# Mutations at the interface between a nanobody and a TfoX/Sxy family protein

The surface covered by the binder, a nanobody, lay on a bacterial TfoX/Sxy family protein and combined a patch of aromatic and aliphatic side chains with a strand ending in charged residues. All structures and outcomes described here were predicted by a model, not measured, and real binding may differ.

Target sequence: MAQAPDSDFIAHLLEMLEPLGGVSAKRMFGGHGFFRDGLMFGLVADGVFYLKVDQENAADFEEKGLPPFSYEKKDGKVFAMSYRQCPEEALESPLVMKRWAAAAFEAAMRAKQKSPKKPSRTPRNSKP

Starting nanobody sequence: QVQLVESGGGSAQPGGSLRLSCAVSGSTFNVFGLGWFRQAPGKQRELVARIIRIGDEINYADSVKGRFTISRDNGWNTVYLQSNSLKPEDSAVYYCNVLWLYWRTKKGEDYWGQGTQVTVSS

Here is the predicted structure of the unmutated complex.
């Protein structure tokens, strides 16, 4: 079978992500995007699973030396995305995955709340 | 080869609107970002708006925030720029941009359309 190994890996990831609930994978760009409630919180590119990161959850990734998804342009400049490699222990345990993926989903929700650039208009929230 | 075709440029009066479209030909497997840049005579090309495929992260130039809206189709074949409340300083050639990513090597390249003129009369 000349099927790309990604299909088996995607199925495995969906099993590990089952405790988070409501996760779907969609073929996108050079891999797969992982979504919950219409928000992308993870991606697979070239056989590696990455999780959405922001200021709130970055320390956990930095402690483990988990690199960001990054790319290089022709001038040699390197650009890093706000996604970091999923720790290996999460790939083997649904309970561990739930913790890491839930934090990634929270980061995705925070990113949605900041876009577009508008002040808060919710009257019941405290003002800055 | 990536081919980009812009449309929707033209003339508008101040306060008017134009909707720019750009179609990406061929497979979108490598499309990592879609965006718009513009260049006025005697000035450098500048970012107007860009969507990055990972997470649909959107960036706008400060000069267009609240007036321009970038969007794309579900398949990443087409990017749009809804340009409202146009001002004479928005007059420029608008270029569609694709950030093309070779996923295996993590190499990125910018590809550009031919450009479409937007002219806002005084």
């Amino acid at each position: 079978m000349a099927q790309a190994p990604d299909s088996d890996f995607i199925a495995h990831l969906l099993e590990m992500l089952e405790p988070l609930g409501g996760v779907s994978a969609k073929r996108m760009f050079g891999g797969h995007g992982f979504f919950r409630d219409g928000l992308m919180f993870g991606l697979v590119a070239d056989g590696v699973f990455y999780l959405k990161v922001d200021q709130e959850n970055a320390a956990d990734f930095e402690e483990k030396g988990l690199p960001p998804f990054s790319y290089e342009k022709k001038d040699g400049k390197v650009f890093a995305m706000s996604y970091r490699q999923c720790p290996e222990e999460a790939l083997e345990s649904p309970l561990v995955m739930k913790r890491w993926a839930a934090a990634a989903f929270e980061a995705a929700m925070r990113a949605k709340q900041k876009s577009p650039k508008k002040p808060s208009r919710t009257p019941r929230n405290s003002k800055p | 080869q990536v081919q980009l075709v812009e449309s929707g440029g033209g003339s508008a009066q101040p306060g008017g609107s134009l909707r720019l479209s750009c179609a990406v030909s061929g497979s979108t497997f490598n499309v990592f970002g879609l965006g718009w840049f513009r260049q006025a005579p005697g000035k450098q090309r500048e970012l107007v708006a860009r969507i990055i495929r990972i997470g649909d992260e959107i960036n706008y130039a400060d000069s267009v925030k609240g007036r321009f809206t970038i969007s794309r189709d579900n398949g990443w074949n087409t990017v749009y720029l809804q340009s409202n409340s146009l001002k004479p300083e928005d007059s420029a050639v608008y270029y569609c941009n694709v950030l093309w990513l070779y996923w295996r090597t993590k190499k990125g390249e910018d590809y550009w359309g031919q450009g479409t003129q937007v002219t806002v009369s005084s």

Residues were numbered sequentially along each chain, without an antibody numbering scheme. Initially, the binder's CDR1 and CDR2 loops lay against target residues including Phe29, Phe69 and Met81, while CDR3 extended along the target from Tyr71 to Lys74. Every mutation was made in the binder, and each mutant was compared with the parent sequence, meaning the best design up to that point.

## 1. Phe29 to Asp, Trp103 to Phe and Lys107 to Arg

After these mutations, the binder was predicted to hold the target far more tightly than the starting design did. The pose shifted. In CDR3, Trp103 had rested on target Phe29, Gly30 and Phe69; the smaller Phe103 lay against Phe29, Gly31, Leu43, Ala45 and Phe69 and formed a backbone hydrogen bond with Phe29, suggesting a better fit to this hydrophobic patch. Arg107 made a salt bridge with target Glu72, which the lysine had only grazed, while Asp29 in CDR1 gave up its predecessor's packing. Credit could not be divided, and all three mutations were carried forward.

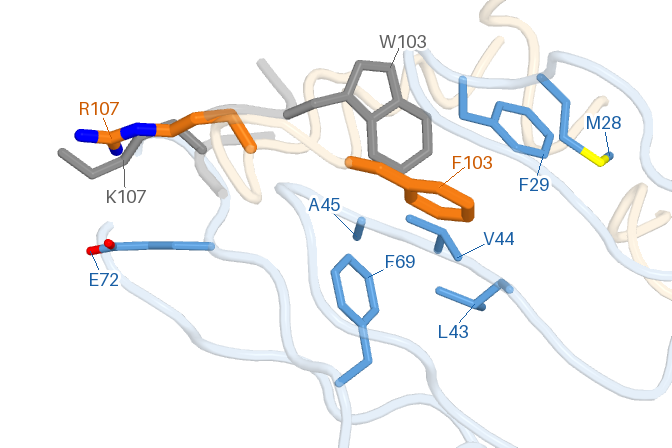
Trp103 to Phe and Lys107 to Arg near target Phe29, Leu43, Phe69 and Glu72, with old side chains gray, new ones orange and target residues blue. Dashes in these pictures mark polar contacts in a single prediction; the text follows the consensus of the predictions, so the two can differ.

## 2. Leu101 to Val, Lys106 to Arg and Gly108 to Asp

For this CDR3 mutant, the model expected binding to fall. The shorter Val101 lost the leucine's packing on target Tyr71, and Arg106 lost the lysine's packing on Phe69. In the shifted pose, neither position 106 nor 108 kept its backbone hydrogen bond with target Glu72. Asp108 bonded to target Tyr71 and paired with Lys73, apparently without compensating. The parent sequence was retained.

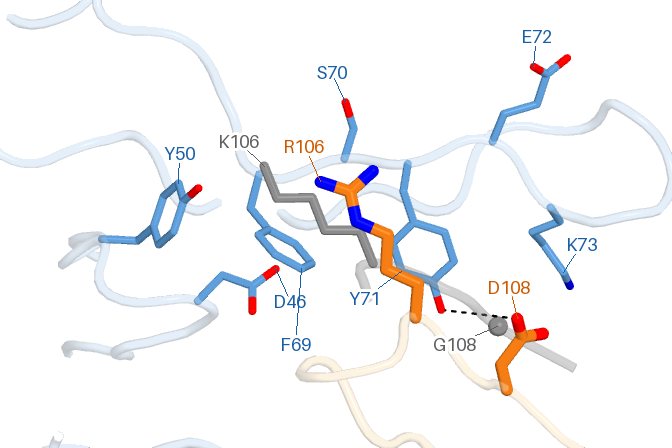
Gly108 to Asp and Lys106 to Arg beside target Phe69, Tyr71, Glu72 and Lys73.

## 3. Asp56 to Asn

With Asp56 changed to Asn, the binder was predicted to be an essentially unchanged partner for the target. This CDR2 aspartate had only brushed target Ser115 and the asparagine made no lasting contact, so the charge seemed to matter little. Binder Arg104 gained a salt bridge with target Asp46, but the mutation was not adopted.

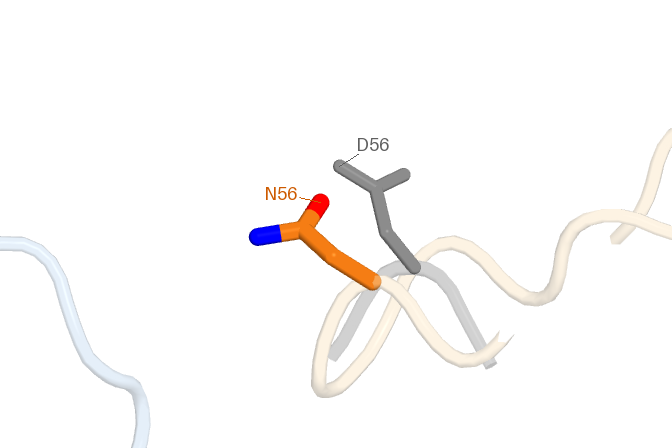
Asp56 to Asn, with no target residue near enough to be drawn.

## 4. Asp29 to Asn, Leu99 to Phe and Leu101 to Asn

This mutant was a far weaker predicted hit than the parent sequence and was discarded. The model could not place it reliably, leaving its contacts unknown. Previously, binder Asp29 and Leu99 had touched the target only lightly, whereas Leu101 had packed on target Tyr71. A polar amide would be a poor substitute against that ring, although the other mutations may have contributed.

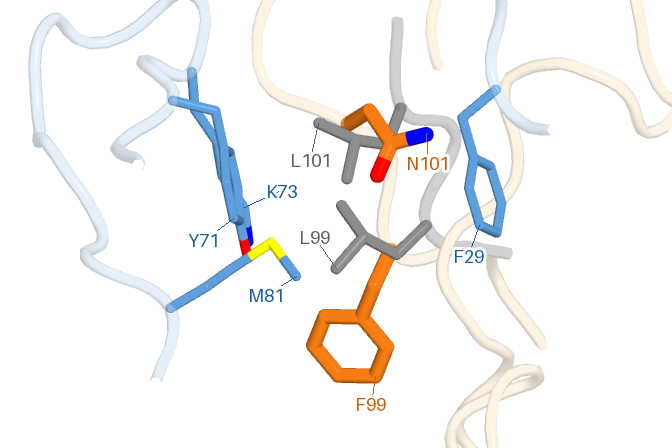
Leu101 to Asn and Leu99 to Phe, laid onto the parent's pose near target Phe29, Tyr71, Lys73 and Met81.

## 5. Trp100 to Thr

Predicted affinity improved when Trp100 became Thr, and the mutation entered the parent sequence. Neither side chain at this CDR3 position touched the target steadily. The pose shifted and binder Asn30 lost its packing on target Phe29, so the contacts did not explain the gain. Removing the bulky indole may have let the loop settle differently.

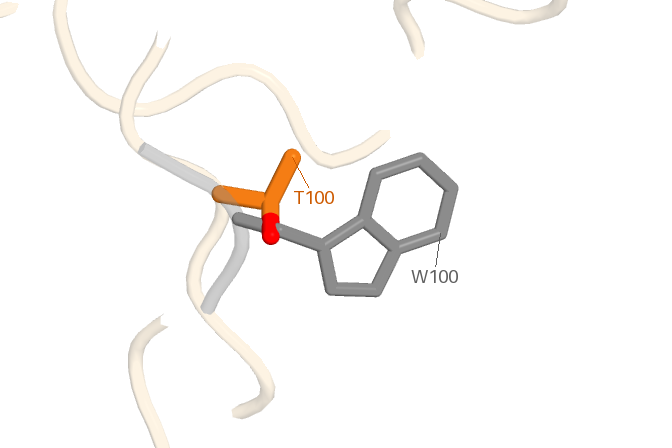
Trp100 to Thr, with no target residue within drawing range.

## 6. Gly55 to Ser

Changing Gly55 to Ser was expected to make the binder less potent at binding, and the glycine stayed. It had skimmed target Ser115, and the serine skimmed Lys112. Binder Arg53 and Ile54 lost packing on target Phe29 and Tyr83, respectively, although Glu57 gained Ala111. Glycine permits backbone angles that other residues resist, and may have helped CDR2 position its neighbours.

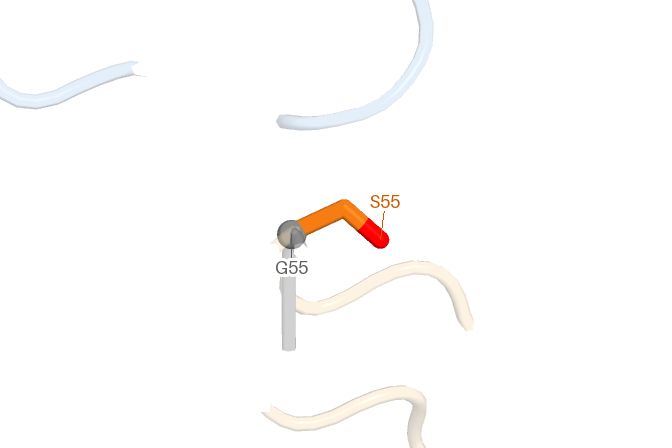
Gly55 to Ser, with no target residue close enough to appear.

## 7. Leu99 to Ile, Phe103 to Tyr and Arg104 to Lys

After these CDR3 mutations, the modelled grip on the target was far looser, and none was kept. Ile99 lost the leucine's packing on target Lys73, and Lys104 lost the arginine's packing and salt bridge with target Asp46. Tyr103 preserved the phenylalanine's contacts but brought a hydroxyl to a largely nonpolar patch, where it might have been costly to bury. No single cause was isolated.

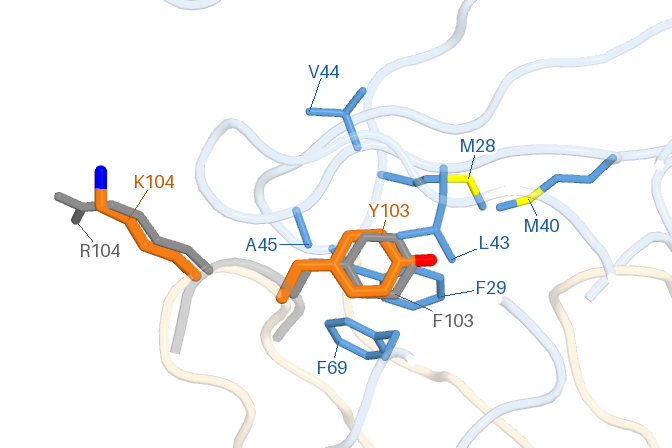
Phe103 to Tyr and Arg104 to Lys near target Phe29, Leu43, Ala45 and Phe69.

## 8. Asp56 to His, Arg104 to Phe and Gly108 to Lys

The model expected binding to fall sharply for this mutant, which had no dependable pose and was dropped. In the parent sequence, Asp56 made a backbone hydrogen bond to target Ser115, Arg104 paired with Asp46, and Gly108 bonded to the Glu72 backbone. Phenylalanine could not form a salt bridge, and a side chain at 108 may have disturbed the backbone pairing.

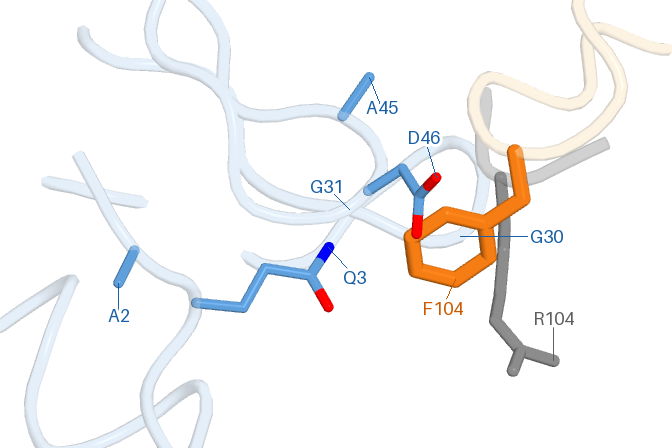
Arg104 to Phe near target Gly30, Gly31, Ala45 and Asp46.

## 9. Asp110 to Tyr

With Tyr in place of Asp110, the binder became a far looser predicted partner. Tyrosine still packed against target Lys73 and hydrogen-bonded to it, but the aspartate's salt bridge was gone. Binder Leu99 also lost its packing on that lysine, and Arg104 its packing on target Asp46. This single mutation suggested that a neutral hydrogen bond could not replace the charge pair, and Asp110 was retained.

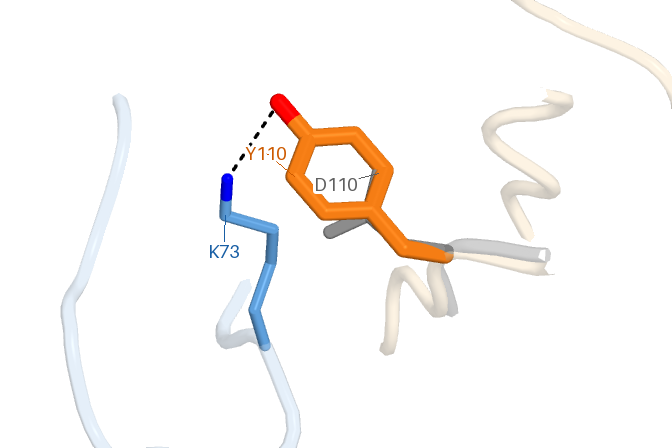
Asp110 to Tyr beside target Lys73.

## 10. Val31 to Ile

The Val31 to Ile mutant was a predicted hit comparable to the parent sequence, which it did not replace. Both CDR1 side chains merely grazed target Phe29, so the extra carbon found little to pack against. Binder Arg104 lost its packing on target Asp46 at no evident cost.

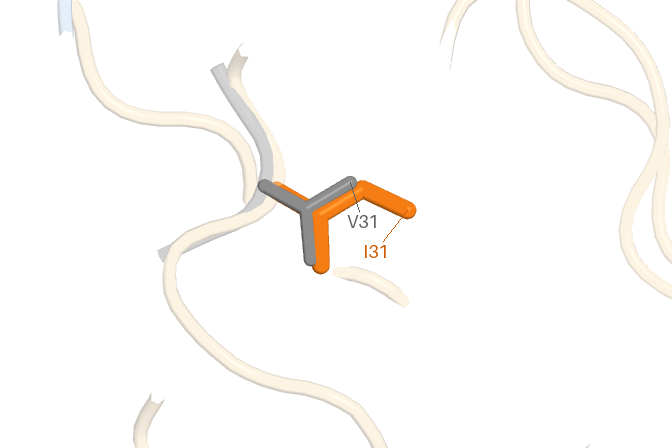
Val31 to Ile, with no target residue near enough to be shown.

## 11. Ile54 to Met, Asp56 to Asn and Lys106 to Arg

Predicted affinity was compromised in this mutant, which was set aside. Met54 kept the isoleucine's packing on target Phe29, Met40 and Tyr83 and added Met81. Arg106 kept the lysine's contacts, adding packing on target Tyr71 and a hydrogen bond to Tyr50. Asn56 lost the bond to target Ser115, although this mutation had been neutral in an earlier parent. The contacts therefore offered no clear explanation.

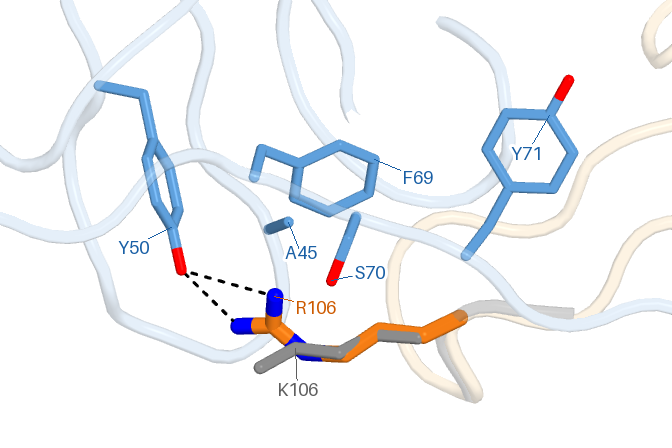
Lys106 to Arg near target Tyr50, Phe69 and Tyr71.

## 12. Asp29 to Phe, Lys106 to Met and Asp110 to Tyr

This combination was predicted to leave the binder far less potent at binding, and was rejected. No trustworthy pose emerged. Binder Asp29 had made little contact, while Lys106 had lain on target Phe69 and bonded to the Glu72 backbone. Tyr110 removed the charge that paired with target Lys73; having been very costly alone, it could have accounted for much of the decline.

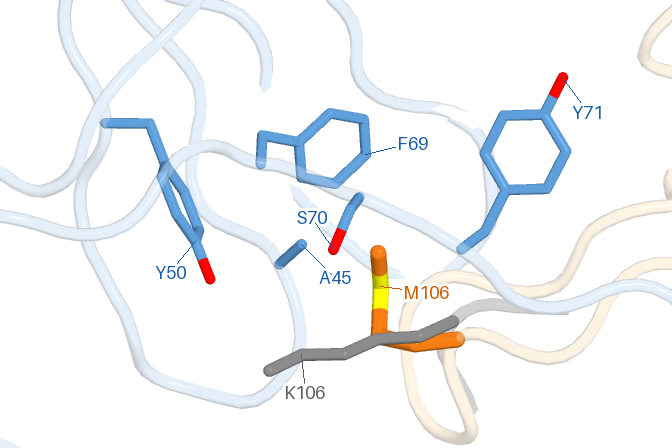
Lys106 to Met near target Tyr50, Phe69 and Tyr71.

## 13. Asp56 to Tyr, Ile58 to Pro and Leu101 to Tyr

After these mutations, the binder was expected to hold the target far more loosely, and the parent sequence stood. The mutant could not be positioned with confidence. Binder Asp56 had bonded to target Ser115, Ile58 had brushed Pro116 and Lys118, and Leu101 had packed on Tyr71. Proline may have distorted the CDR2 backbone, or either tyrosine may have fitted poorly.

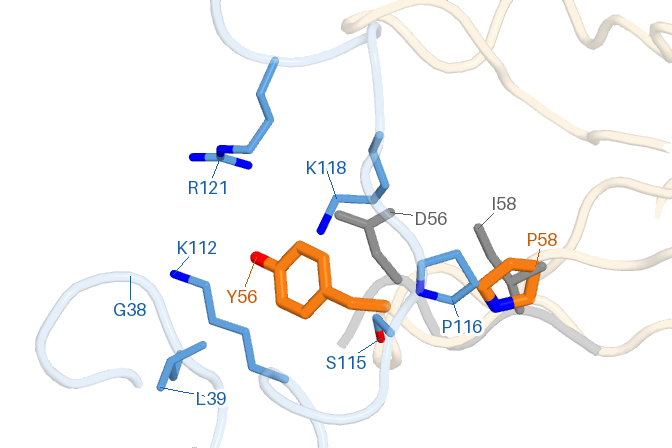
Asp56 to Tyr and Ile58 to Pro, laid onto the parent's pose near target Ser115, Pro116 and Lys118.

## 14. Glu57 to Ile

For Glu57 to Ile, the model expected binding to hold. The CDR2 glutamate had paired with target Lys52 in the starting design, but now only grazed Lys52 and Ser115. Isoleucine packed on Ser115 without evident benefit, suggesting a tolerant position. It was not carried forward.

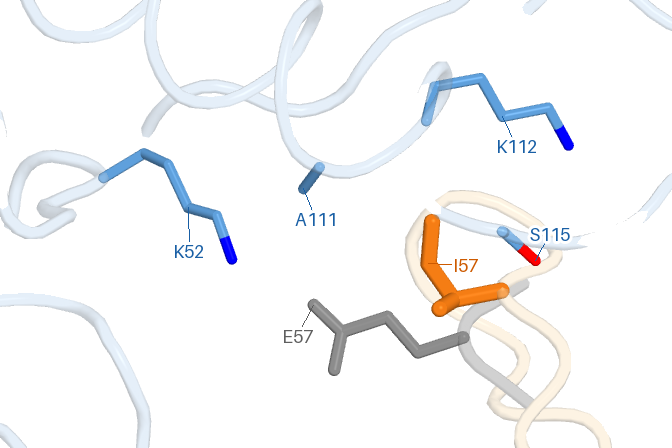
Glu57 to Ile near target Lys52, Ala111, Lys112 and Ser115.

## 15. Arg53 to His, Gly55 to Thr and Tyr102 to Arg

Engineering in these mutations gave a looser predicted partner, which was not retained. His53 lost the arginine's packing on target Phe29, while Thr55 and Arg102, like their predecessors, made only glancing contact. Binder Ile54 left target Tyr83 for Met28 and Phe35. The loss of Tyr83 echoed the Ser55 mutant, again suggesting that glycine helped to position CDR2.

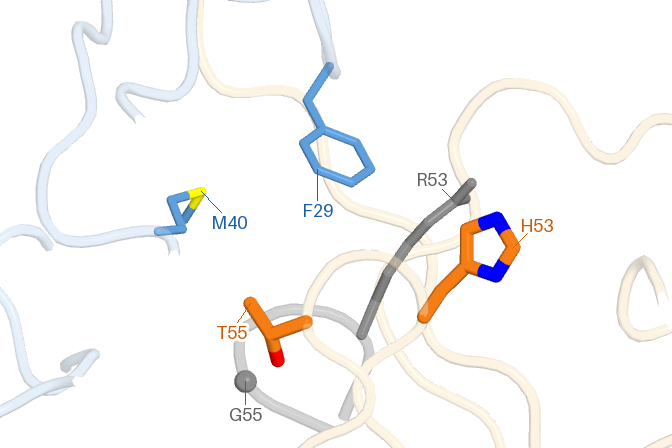
Gly55 to Thr and Arg53 to His near target Phe29 and Met40.

## 16. Val31 to Ile, Phe32 to His and Tyr102 to Asn

This mutant was a stronger predicted hit and became the parent sequence. In CDR1, His32 kept the phenylalanine's packing on target Phe29 but released Tyr71 and Met81. Binder Ile54 gained Met81 and Leu101 gained Phe29, so the smaller ring may have let other side chains close in. Positions 31 and 102 still only brushed target Phe29. Since Ile31 alone had been neutral, His32, Asn102 or the combination was the likelier source of the gain.

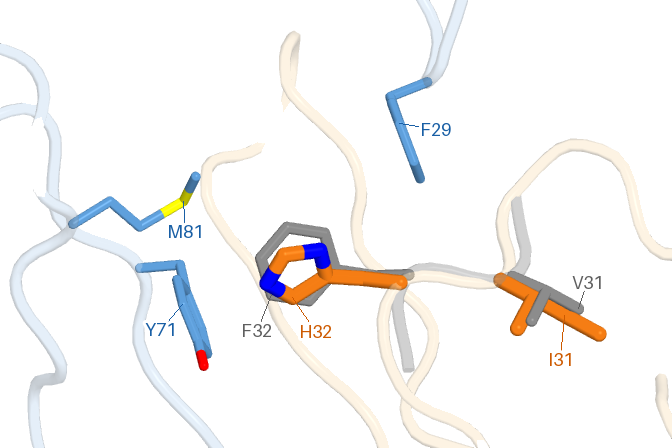
Phe32 to His and Val31 to Ile near target Phe29, Tyr71 and Met81.

## 17. Ile54 to Thr, Leu99 to Phe and Phe103 to Tyr

Predicted affinity declined with these mutations, and none was adopted. The smaller, polar Thr54 kept target Met40 but lost Phe29, Met81 and Tyr83. Phe99 and Tyr103 reproduced their predecessors' contacts, while the pose shifted, binder Leu101 lost target Phe29 and Tyr60 gained Pro116. Reduced hydrophobic packing at 54 was a plausible but unisolated cause.

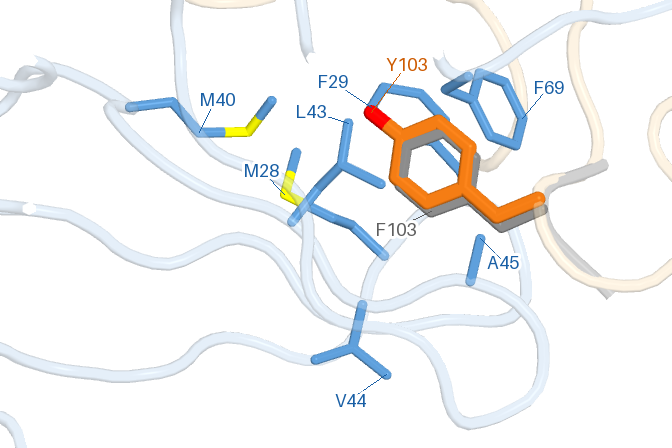
Phe103 to Tyr among target Phe29, Leu43, Ala45 and Phe69.

## The final design and the preferences of the target

The best design was mutant 16, which carried Asp29, Ile31, His32, Thr100, Asn102, Phe103 and Arg107. It had a confidently modelled interface and was predicted to bind far better than the starting nanobody.

Final sequence: QVQLVESGGGSAQPGGSLRLSCAVSGSTDNIHGLGWFRQAPGKQRELVARIIRIGDEINYADSVKGRFTISRDNGWNTVYLQSNSLKPEDSAVYYCNVLTLNFRTKRGEDYWGQGTQVTVSS

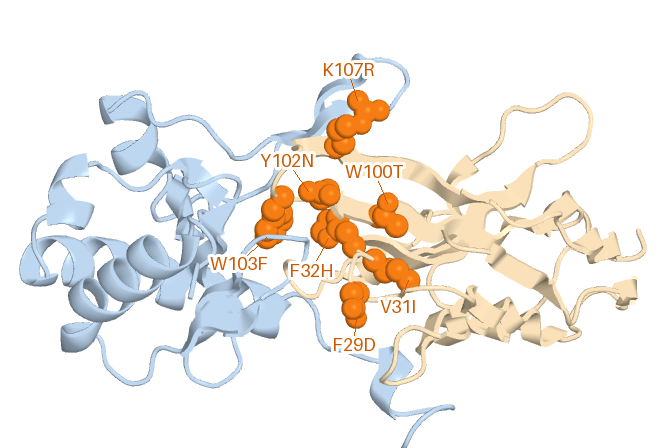
The final complex, with the target pale blue, the binder pale orange and side chains differing from the start as orange spheres.

The predictions favored a hydrophobic core around target Phe29. Binder Phe103 covered this residue together with Leu43, Ala45 and Phe69, Ile54 bridged it to Met40, Met81 and Tyr83, and Leu101 linked it to Tyr71 and Met81. Binder Asn30, His32 and Arg53 also lay against that ring. Along the target's strand, the predictions favored leucine at binder position 99 against Tyr71 and Lys73, lysine at 106 and glycine at 108 bonding to the Glu72 backbone, and an acidic residue at 110 facing Lys73.

The clearest mutations to avoid were Asp110 to Tyr and Gly55 to Ser, each unfavorable alone. Tyr103, Arg106 and replacements of Ile54, Leu99, Leu101 or Gly108 appeared only in mutants with weaker predicted binding, though always in combination. Binder positions 31 and 57 tolerated isoleucine, and threonine was preferred to tryptophan at 100. Overall, the predictions favored moderately sized hydrophobic side chains with intact backbone and charge pairing over added bulk.